The target is a bacterial nucleotidyltransferase.

Target sequence: MNNEIKIDIPHEKIAEFCKKNHIMKLSFFGSVLREDFGPDSDIDVLVDFIPGMGPGFFGLSHMELELSDIIGRKVDLRTPNELSRYFRDEVVSSARTEYAEG

Starting nanobody, numbered sequentially along the chain: QVQLVESGGGLVQAGGSLRLSCAASGFTVSSYPMAWYRQAPGKEREWVAAIAAGDGRTKYADSVKGRFTISRDNAKNTVYLQMNSLKPEDTAVYYCYVRLDSDYWGQGTQVTVSA

The two are predicted to dock like this:
Amino acid sequence: MNNEIKIDIPHEKIAEFCKKNHIMKLSFFGSVLREDFGPDSDIDVLVDFIPGMGPGFFGLSHMELELSDIIGRKVDLRTPNELSRYFRDEVVSSARTEYAEG
Amino acid sequence: QVQLVESGGGLVQAGGSLRLSCAASGFTVSSYPMAWYRQAPGKEREWVAAIAAGDGRTKYADSVKGRFTISRDNAKNTVYLQMNSLKPEDTAVYYCYVRLDSDYWGQGTQVTVSA
Repeated sequence: MNNEIKIDIPHEKIAEFCKKNHIMKLSFFGSVLREDFGPDSDIDVLVDFIPGMGPGFFGLSHMELELSDIIGRKVDLRTPNELSRYFRDEVVSSARTEYAEG
Repeated sequence: QVQLVESGGGLVQAGGSLRLSCAASGFTVSSYPMAWYRQAPGKEREWVAAIAAGDGRTKYADSVKGRFTISRDNAKNTVYLQMNSLKPEDTAVYYCYVRLDSDYWGQGTQVTVSA
């Protein structure tokens, strides 16, 4: 039930961030879900925008910084298209959903 | 080659139902969020429904919520839009859409709802 995520999660602020940014699903993946997560680890975050409503070229970097401030750790923000082809299906299937519509 | 092919449109009386299909090739539909859009004559194209990658969480425009359902069949690499309780204002060309390295749109399928 609990403790798959290795950090405290500001759920309401993340939900507000997602609604503001047309994000239909936000998920954590990578070391934050594992026992090897440490104080120097970045937070890997996967976002699904409503298709056609996501940011332009520079907007994803600004969202990454804003989300880093919300979470209090450096965030590495990814979309499914930006994941490595070798890992995409594994990451998409195993990520822990934090925010979803519906 | 990425391709999206819509089908299932037609003429239907108000209150009726249709199921649209979007057969995809060149990518795996479960790996990317996908959407349906529509465009009525003289209006801008508007978003209707979306389905997330992976677990397939869904989101709908307020105008169709409770009447339309987006779904997918990963084995057939196909996304669906089930449209129930159709109204004349649902009359439009319906487009399947995905953003990969570029924006990909289908050619659209006409839905016409008569009073």

All structures and binding effects here are computed rather than measured.

We begin with binder Gly54 to Arg, in CDR2, where the glycine only grazes target Lys25 and Val92. If you make this replacement, predicted binding goes down sharply, and no reliable complex emerges. A long, positive side chain may be awkward beside the lysine.

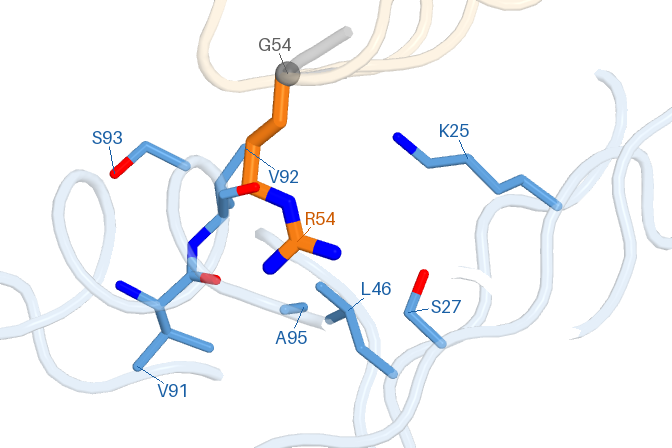
Gly54 to Arg, overlaid on the parent's pose near target Lys25 and Val92, with the old side chain gray, the new one orange and target residues blue, as in all close-ups. These views use one predicted model apiece and draw its polar contacts as dashes; the text counts only contacts that most of the models share.

Binder Tyr97, in CDR3, rests against target Pro51 and Gly52. The Tyr97 to Arg form is predicted to perform far worse than the parent and cannot be placed with confidence. An aromatic face probably suits this nonpolar loop better than a flexible, charged chain.

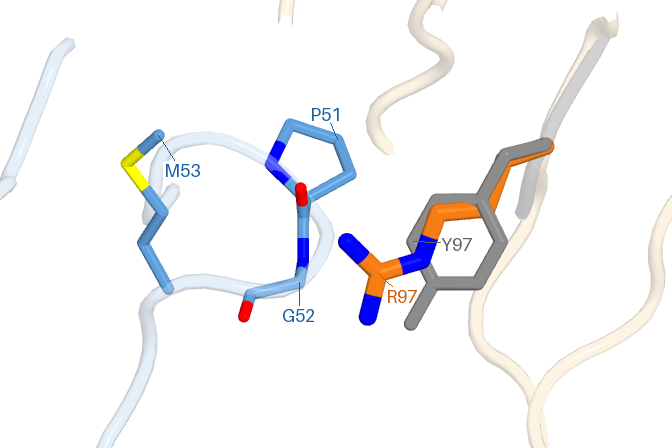
Tyr97 to Arg, overlaid on the parent's pose beside target Pro51, Gly52 and Met53.

The backbone of binder Ala53, in CDR2, hydrogen-bonds to target Lys25 and Asp48. With Ala53 to Ser, predicted affinity rises. The backbone bonds remain, and the hydroxyl adds one to Asp48, the likely source of the gain. This variant becomes the parent.

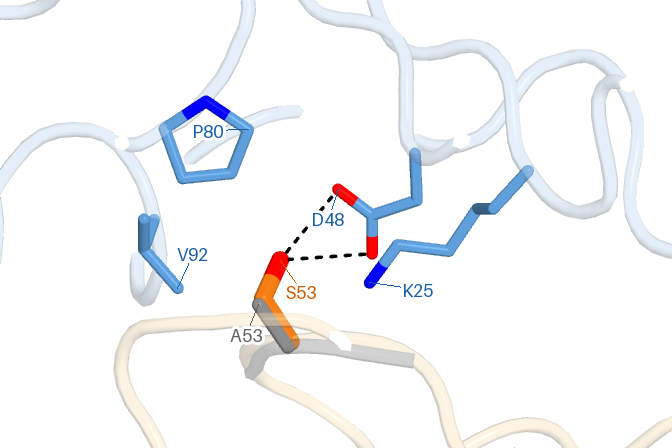
Ala53 to Ser, with target Lys25, Asp48 and Val92.

Binder Tyr32, in CDR1, lies against target Pro80, Asn81 and Arg88, and hydrogen-bonds to the arginine. Introduce Tyr32 to Asp and you get a decline in predicted binding. Aspartate bonds only to the backbone of Asn81 and forms no salt bridge with Arg88. Losing the ring's packing probably explains the cost.

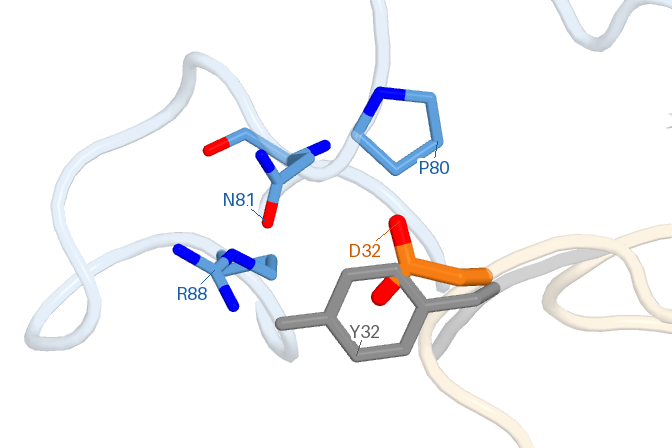
Tyr32 to Asp, with target Pro80, Asn81 and Arg88.

One variant combines binder Ser31 to Phe, Ala35 to Val and Arg57 to Gln. In the parent, Ser31 touches target Arg88 and hydrogen-bonds to Asp89, Ala35 meets target Pro51, and Arg57 meets target Ala100. The combination badly hurts modelled binding and leaves no trustworthy pose. Crowding or the lost hydrogen bond could be responsible, but we cannot single out one replacement.

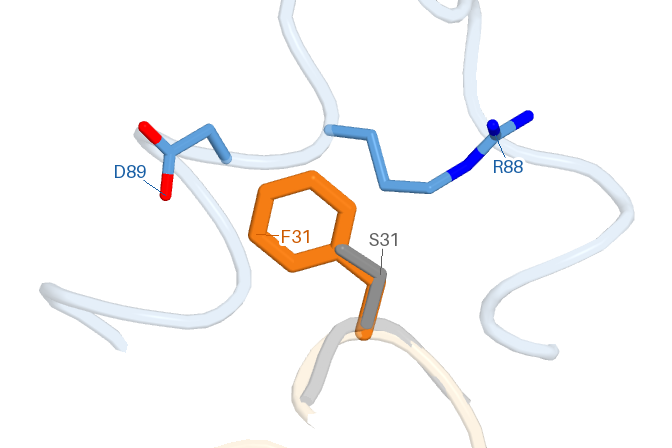
Ser31 to Phe, with target Arg88 and Asp89.

Next is binder Gly54 to Ser, again at the edge of target Lys25 and Val92. The computed verdict is weaker binding than the parent's. Serine gains contact with Val92, so the contacts do not explain the loss. Perhaps the loop needs glycine's backbone freedom.

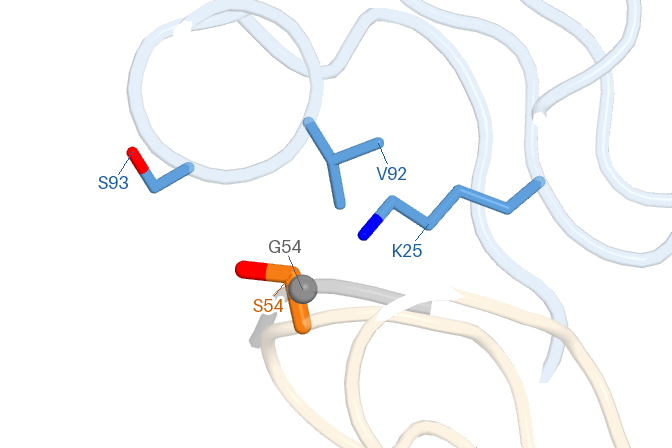
Gly54 to Ser, with target Lys25, Val92 and Ser93.

Binder Pro33, in CDR1, sits against target Asp48 and Pro51. If you replace Pro33 with Asn, predicted binding drops steeply, and the docking becomes uncertain. Proline probably supplies both a snug fit and a rigid backbone.

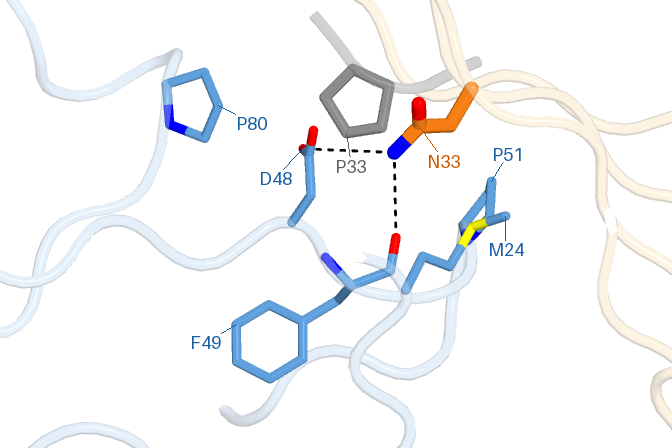
Pro33 to Asn, with target Asp48, Phe49 and Pro51.

Now combine binder Ala52 to Gly, Ser53 to Ala and Arg99 to Pro. Ala52 contacts target Met24 and Lys25, Ser53 bonds to Lys25 and Asp48, and Arg99, in CDR3, just reaches target Pro55. This form is predicted to perform far worse than the parent, with no dependable pose. It gives up the helpful hydroxyl, and the glycine and proline may also disturb their loops.

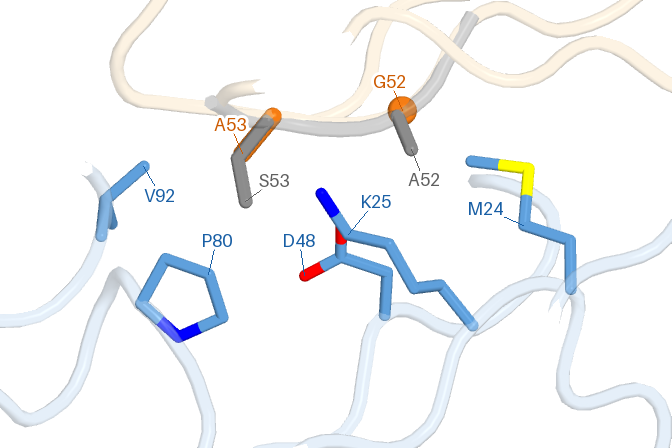
Ser53 to Ala and Ala52 to Gly, with target Met24, Lys25 and Asp48.

Take binder Arg99 to Glu alone, starting from that same marginal contact with target Pro55. With this replacement, predicted affinity rises. Glutamate hydrogen-bonds to the backbone of target Gly52, and binder Asp55 gains a bond to target Thr97. Unlike arginine, a carboxylate can accept a bond from a backbone NH, which likely helps here. The parent now carries Ser53 and Glu99.

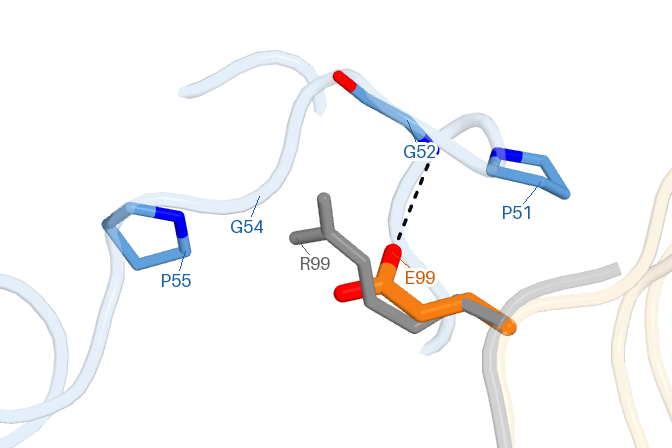
Arg99 to Glu, with target Gly52 and Pro55.

Binder Ser31 touches target Arg88 and bonds to Asp89. Introduce Ser31 to Arg and you get a large decline in predicted binding. The bond to Asp89 goes, and the new charge lies near target Arg85 and Arg88, suggesting repulsion. Binder Tyr32 also loses its packing against Arg88, and binder Asp55 its bond to target Thr97.

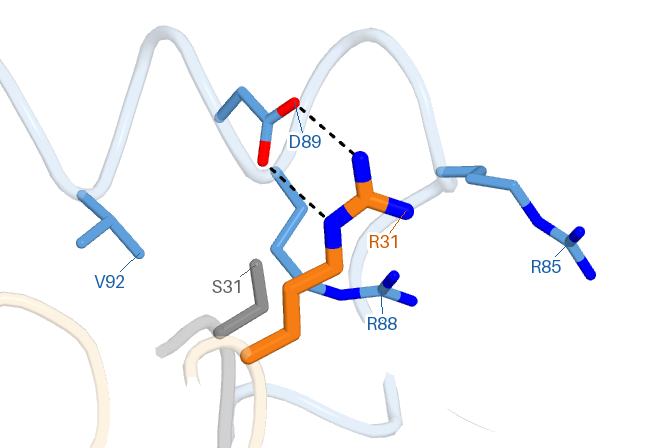
Ser31 to Arg, with target Arg85, Arg88 and Asp89.

Consider binder Ala52 to Ser, Gly54 to Arg and Tyr97 to Ile together. On the target, Ala52 meets Met24, Lys25 and Asp48, Gly54 brushes Lys25 and Val92, and Tyr97 covers Pro51 and Gly52. The set hurts modelled binding. Ser52 lacks the Asp48 contact, Ile97 keeps only Pro51, and the bond from binder Asp55 to target Thr97 disappears. Arg54 does find room against target Val92 and Ser93, and binder Glu99 now touches Pro51. Earlier variants make positions 54 and 97 the likelier causes, though neither is isolated here.

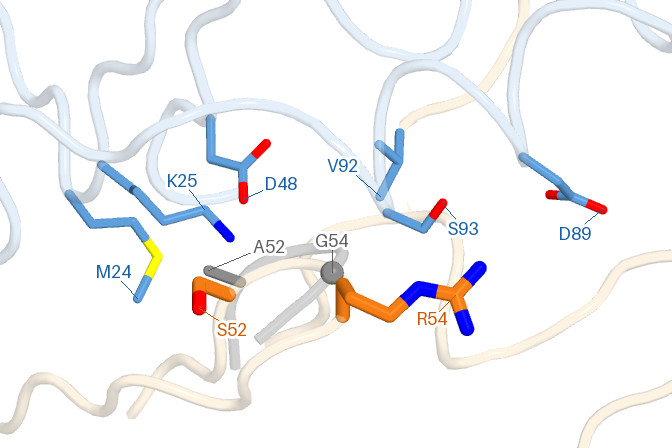
Ala52 to Ser and Gly54 to Arg, with target Met24, Lys25, Val92 and Ser93.

Binder Leu100, in CDR3, hydrogen-bonds through its backbone to target Asn81. For Leu100 to Met, the computed verdict is essentially no change. That bond persists, and binder Asp101 adds another from its backbone to Asn81. A main-chain contact plausibly tolerates a similar side chain. The parent keeps leucine.

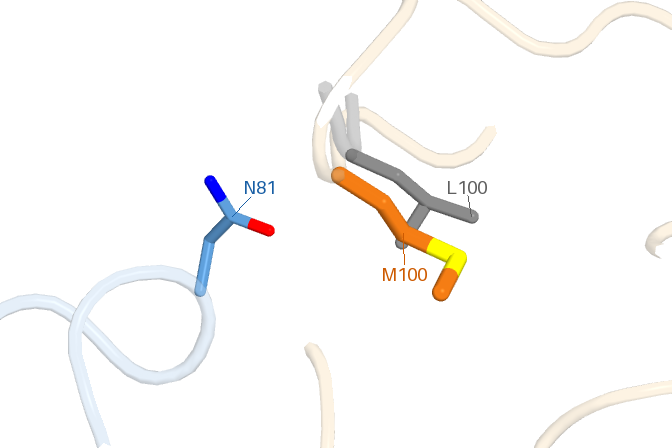
Leu100 to Met, with target Asn81.

Return to binder Tyr97, lying over target Pro51 and Gly52. If you change Tyr97 to Lys, predicted binding goes down sharply. Lysine reaches only Pro51, and binder Asp55 loses its bond to target Thr97. As with arginine, a charged chain seems a poor substitute for the flat ring.

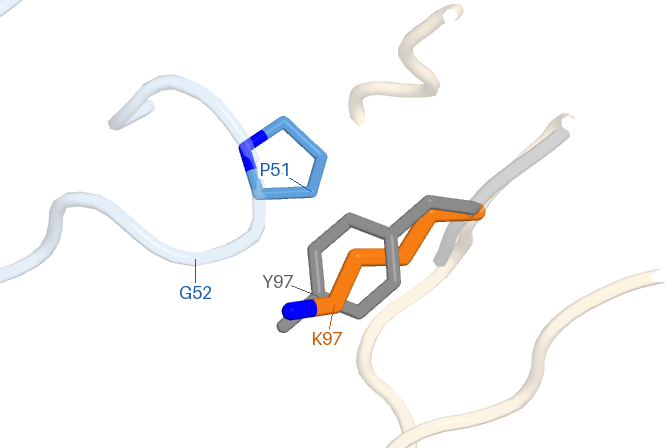
Tyr97 to Lys, with target Pro51 and Gly52.

Another variant joins binder Ser30 to Lys, Tyr32 to His and Ala52 to Ser. On the target, Ser30 in CDR1 skims Val92, Tyr32 contacts Pro80 and Asn81 and bonds to Arg88, and Ala52 meets Met24, Lys25 and Asp48. This form is predicted to perform better than the parent. Lys30 lightly touches Val92 and Ser93, and Ser52 keeps alanine's partners. His32 holds its ring against Asn81 and Arg88 but gives up Pro80 and the hydrogen bond. The bond from binder Asp55 to target Thr97 also goes, so it appears dispensable. These contacts do not account for the gain, and all three replacements pass into the parent together.

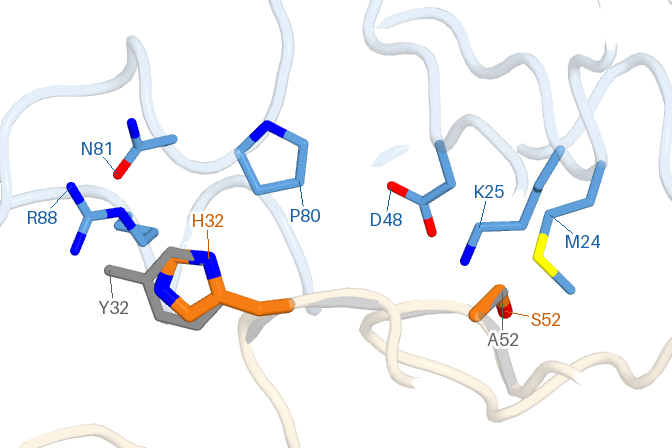
Tyr32 to His and Ala52 to Ser, with target Met24, Lys25, Asp48, Asn81 and Arg88.

Binder Pro33 still lies against target Asp48 and Pro51. With Pro33 to Leu, predicted affinity falls steeply, and no convincing complex forms. Since polar and hydrophobic substitutes both fare badly, proline's particular shape probably matters more than polarity.

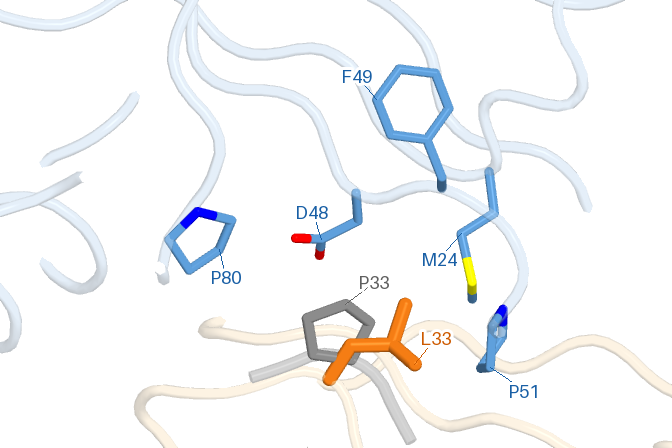
Pro33 to Leu, with target Asp48, Phe49 and Pro51.

Binder Ala35, in CDR1, contacts target Pro51. Introduce Ala35 to Ser and you get no real shift in predicted binding. Serine keeps the contact and bonds to the backbone of Pro51, while binder Thr58 gains a main-chain bond with target Gly102. The cost of taking the hydroxyl out of water may cancel these gains. Alanine stays in the parent.

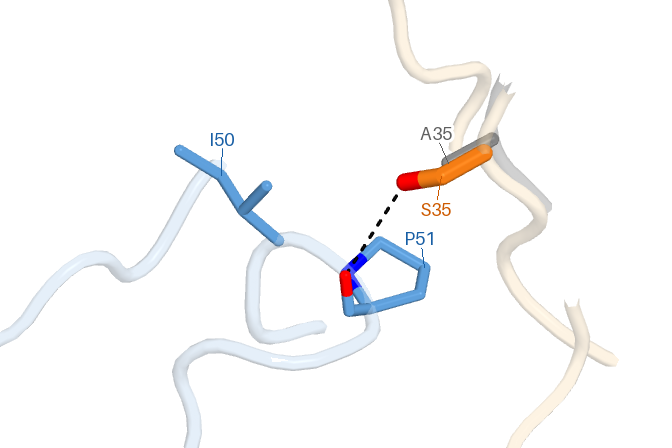
Ala35 to Ser, with target Ile50 and Pro51.

Now pair two binder reversions, Lys30 to Ser and Ser52 to Ala, with Leu100 to Met. On the target, Lys30 skims Val92 and Ser93, Ser52 meets Met24, Lys25 and Asp48, and Leu100 bonds to Asn81. The combination hurts modelled binding. Ser30 brushes only Val92, Ala52 keeps the same partners, and Met100 loses the backbone bond. Methionine was neutral earlier, which hints that Lys30 or Ser52 contributes, but the lost bond could also be responsible. The parent stands.

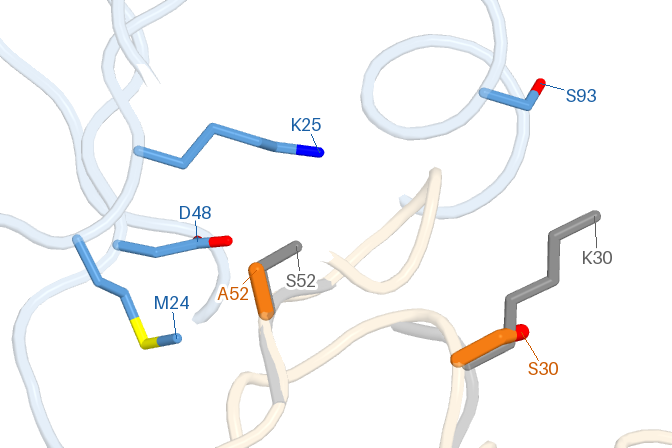
Ser52 to Ala and Lys30 to Ser, with target Met24, Lys25, Asp48 and Ser93.

The best design carries Lys30, His32, Ser52, Ser53 and Glu99. It has a confidently modelled interface and is predicted to bind far better than the starting nanobody.

Final sequence: QVQLVESGGGLVQAGGSLRLSCAASGFTVKSHPMAWYRQAPGKEREWVAAISSGDGRTKYADSVKGRFTISRDNAKNTVYLQMNSLKPEDTAVYYCYVELDSDYWGQGTQVTVSA

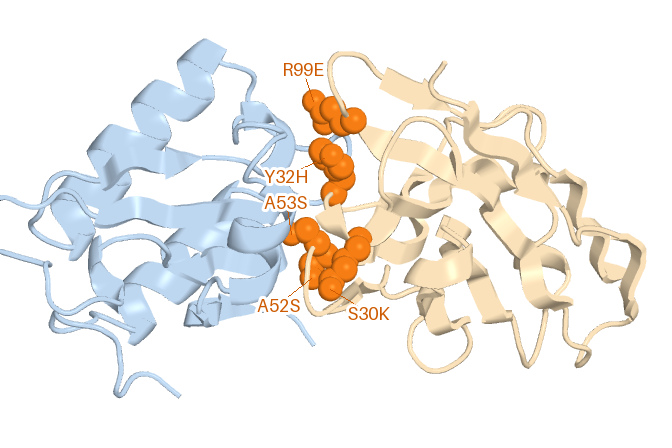
The final complex, with the target pale blue, the binder pale orange and the side chains that differ from the start as orange spheres.

The predictions favor a binder that cradles the target loop from Ile50 to Met53. That means an aromatic ring at binder position 97, proline at 33, a small residue at 35, and glutamate at 99 to bond to the target backbone. Binder framework residues Tyr37 and Trp47 also hold this loop, though neither was varied.

Around target Met24, Lys25 and Asp48, the models favor compact CDR2 residues: serine at 53 for its hydrogen bond, glycine at 54, and a small side chain at 52. Binder Asp55 and Lys59, also unvaried, form salt bridges with target Lys25 and Glu101. Near target Asn81, Arg88 and Asp89, the preference is for a small hydrogen-bonding residue at binder 31, a ring at 32 and a backbone bond from 100.

The predictions argue against positive charge at binder 31 or 97, aspartate at 32, and replacing Pro33 or Gly54.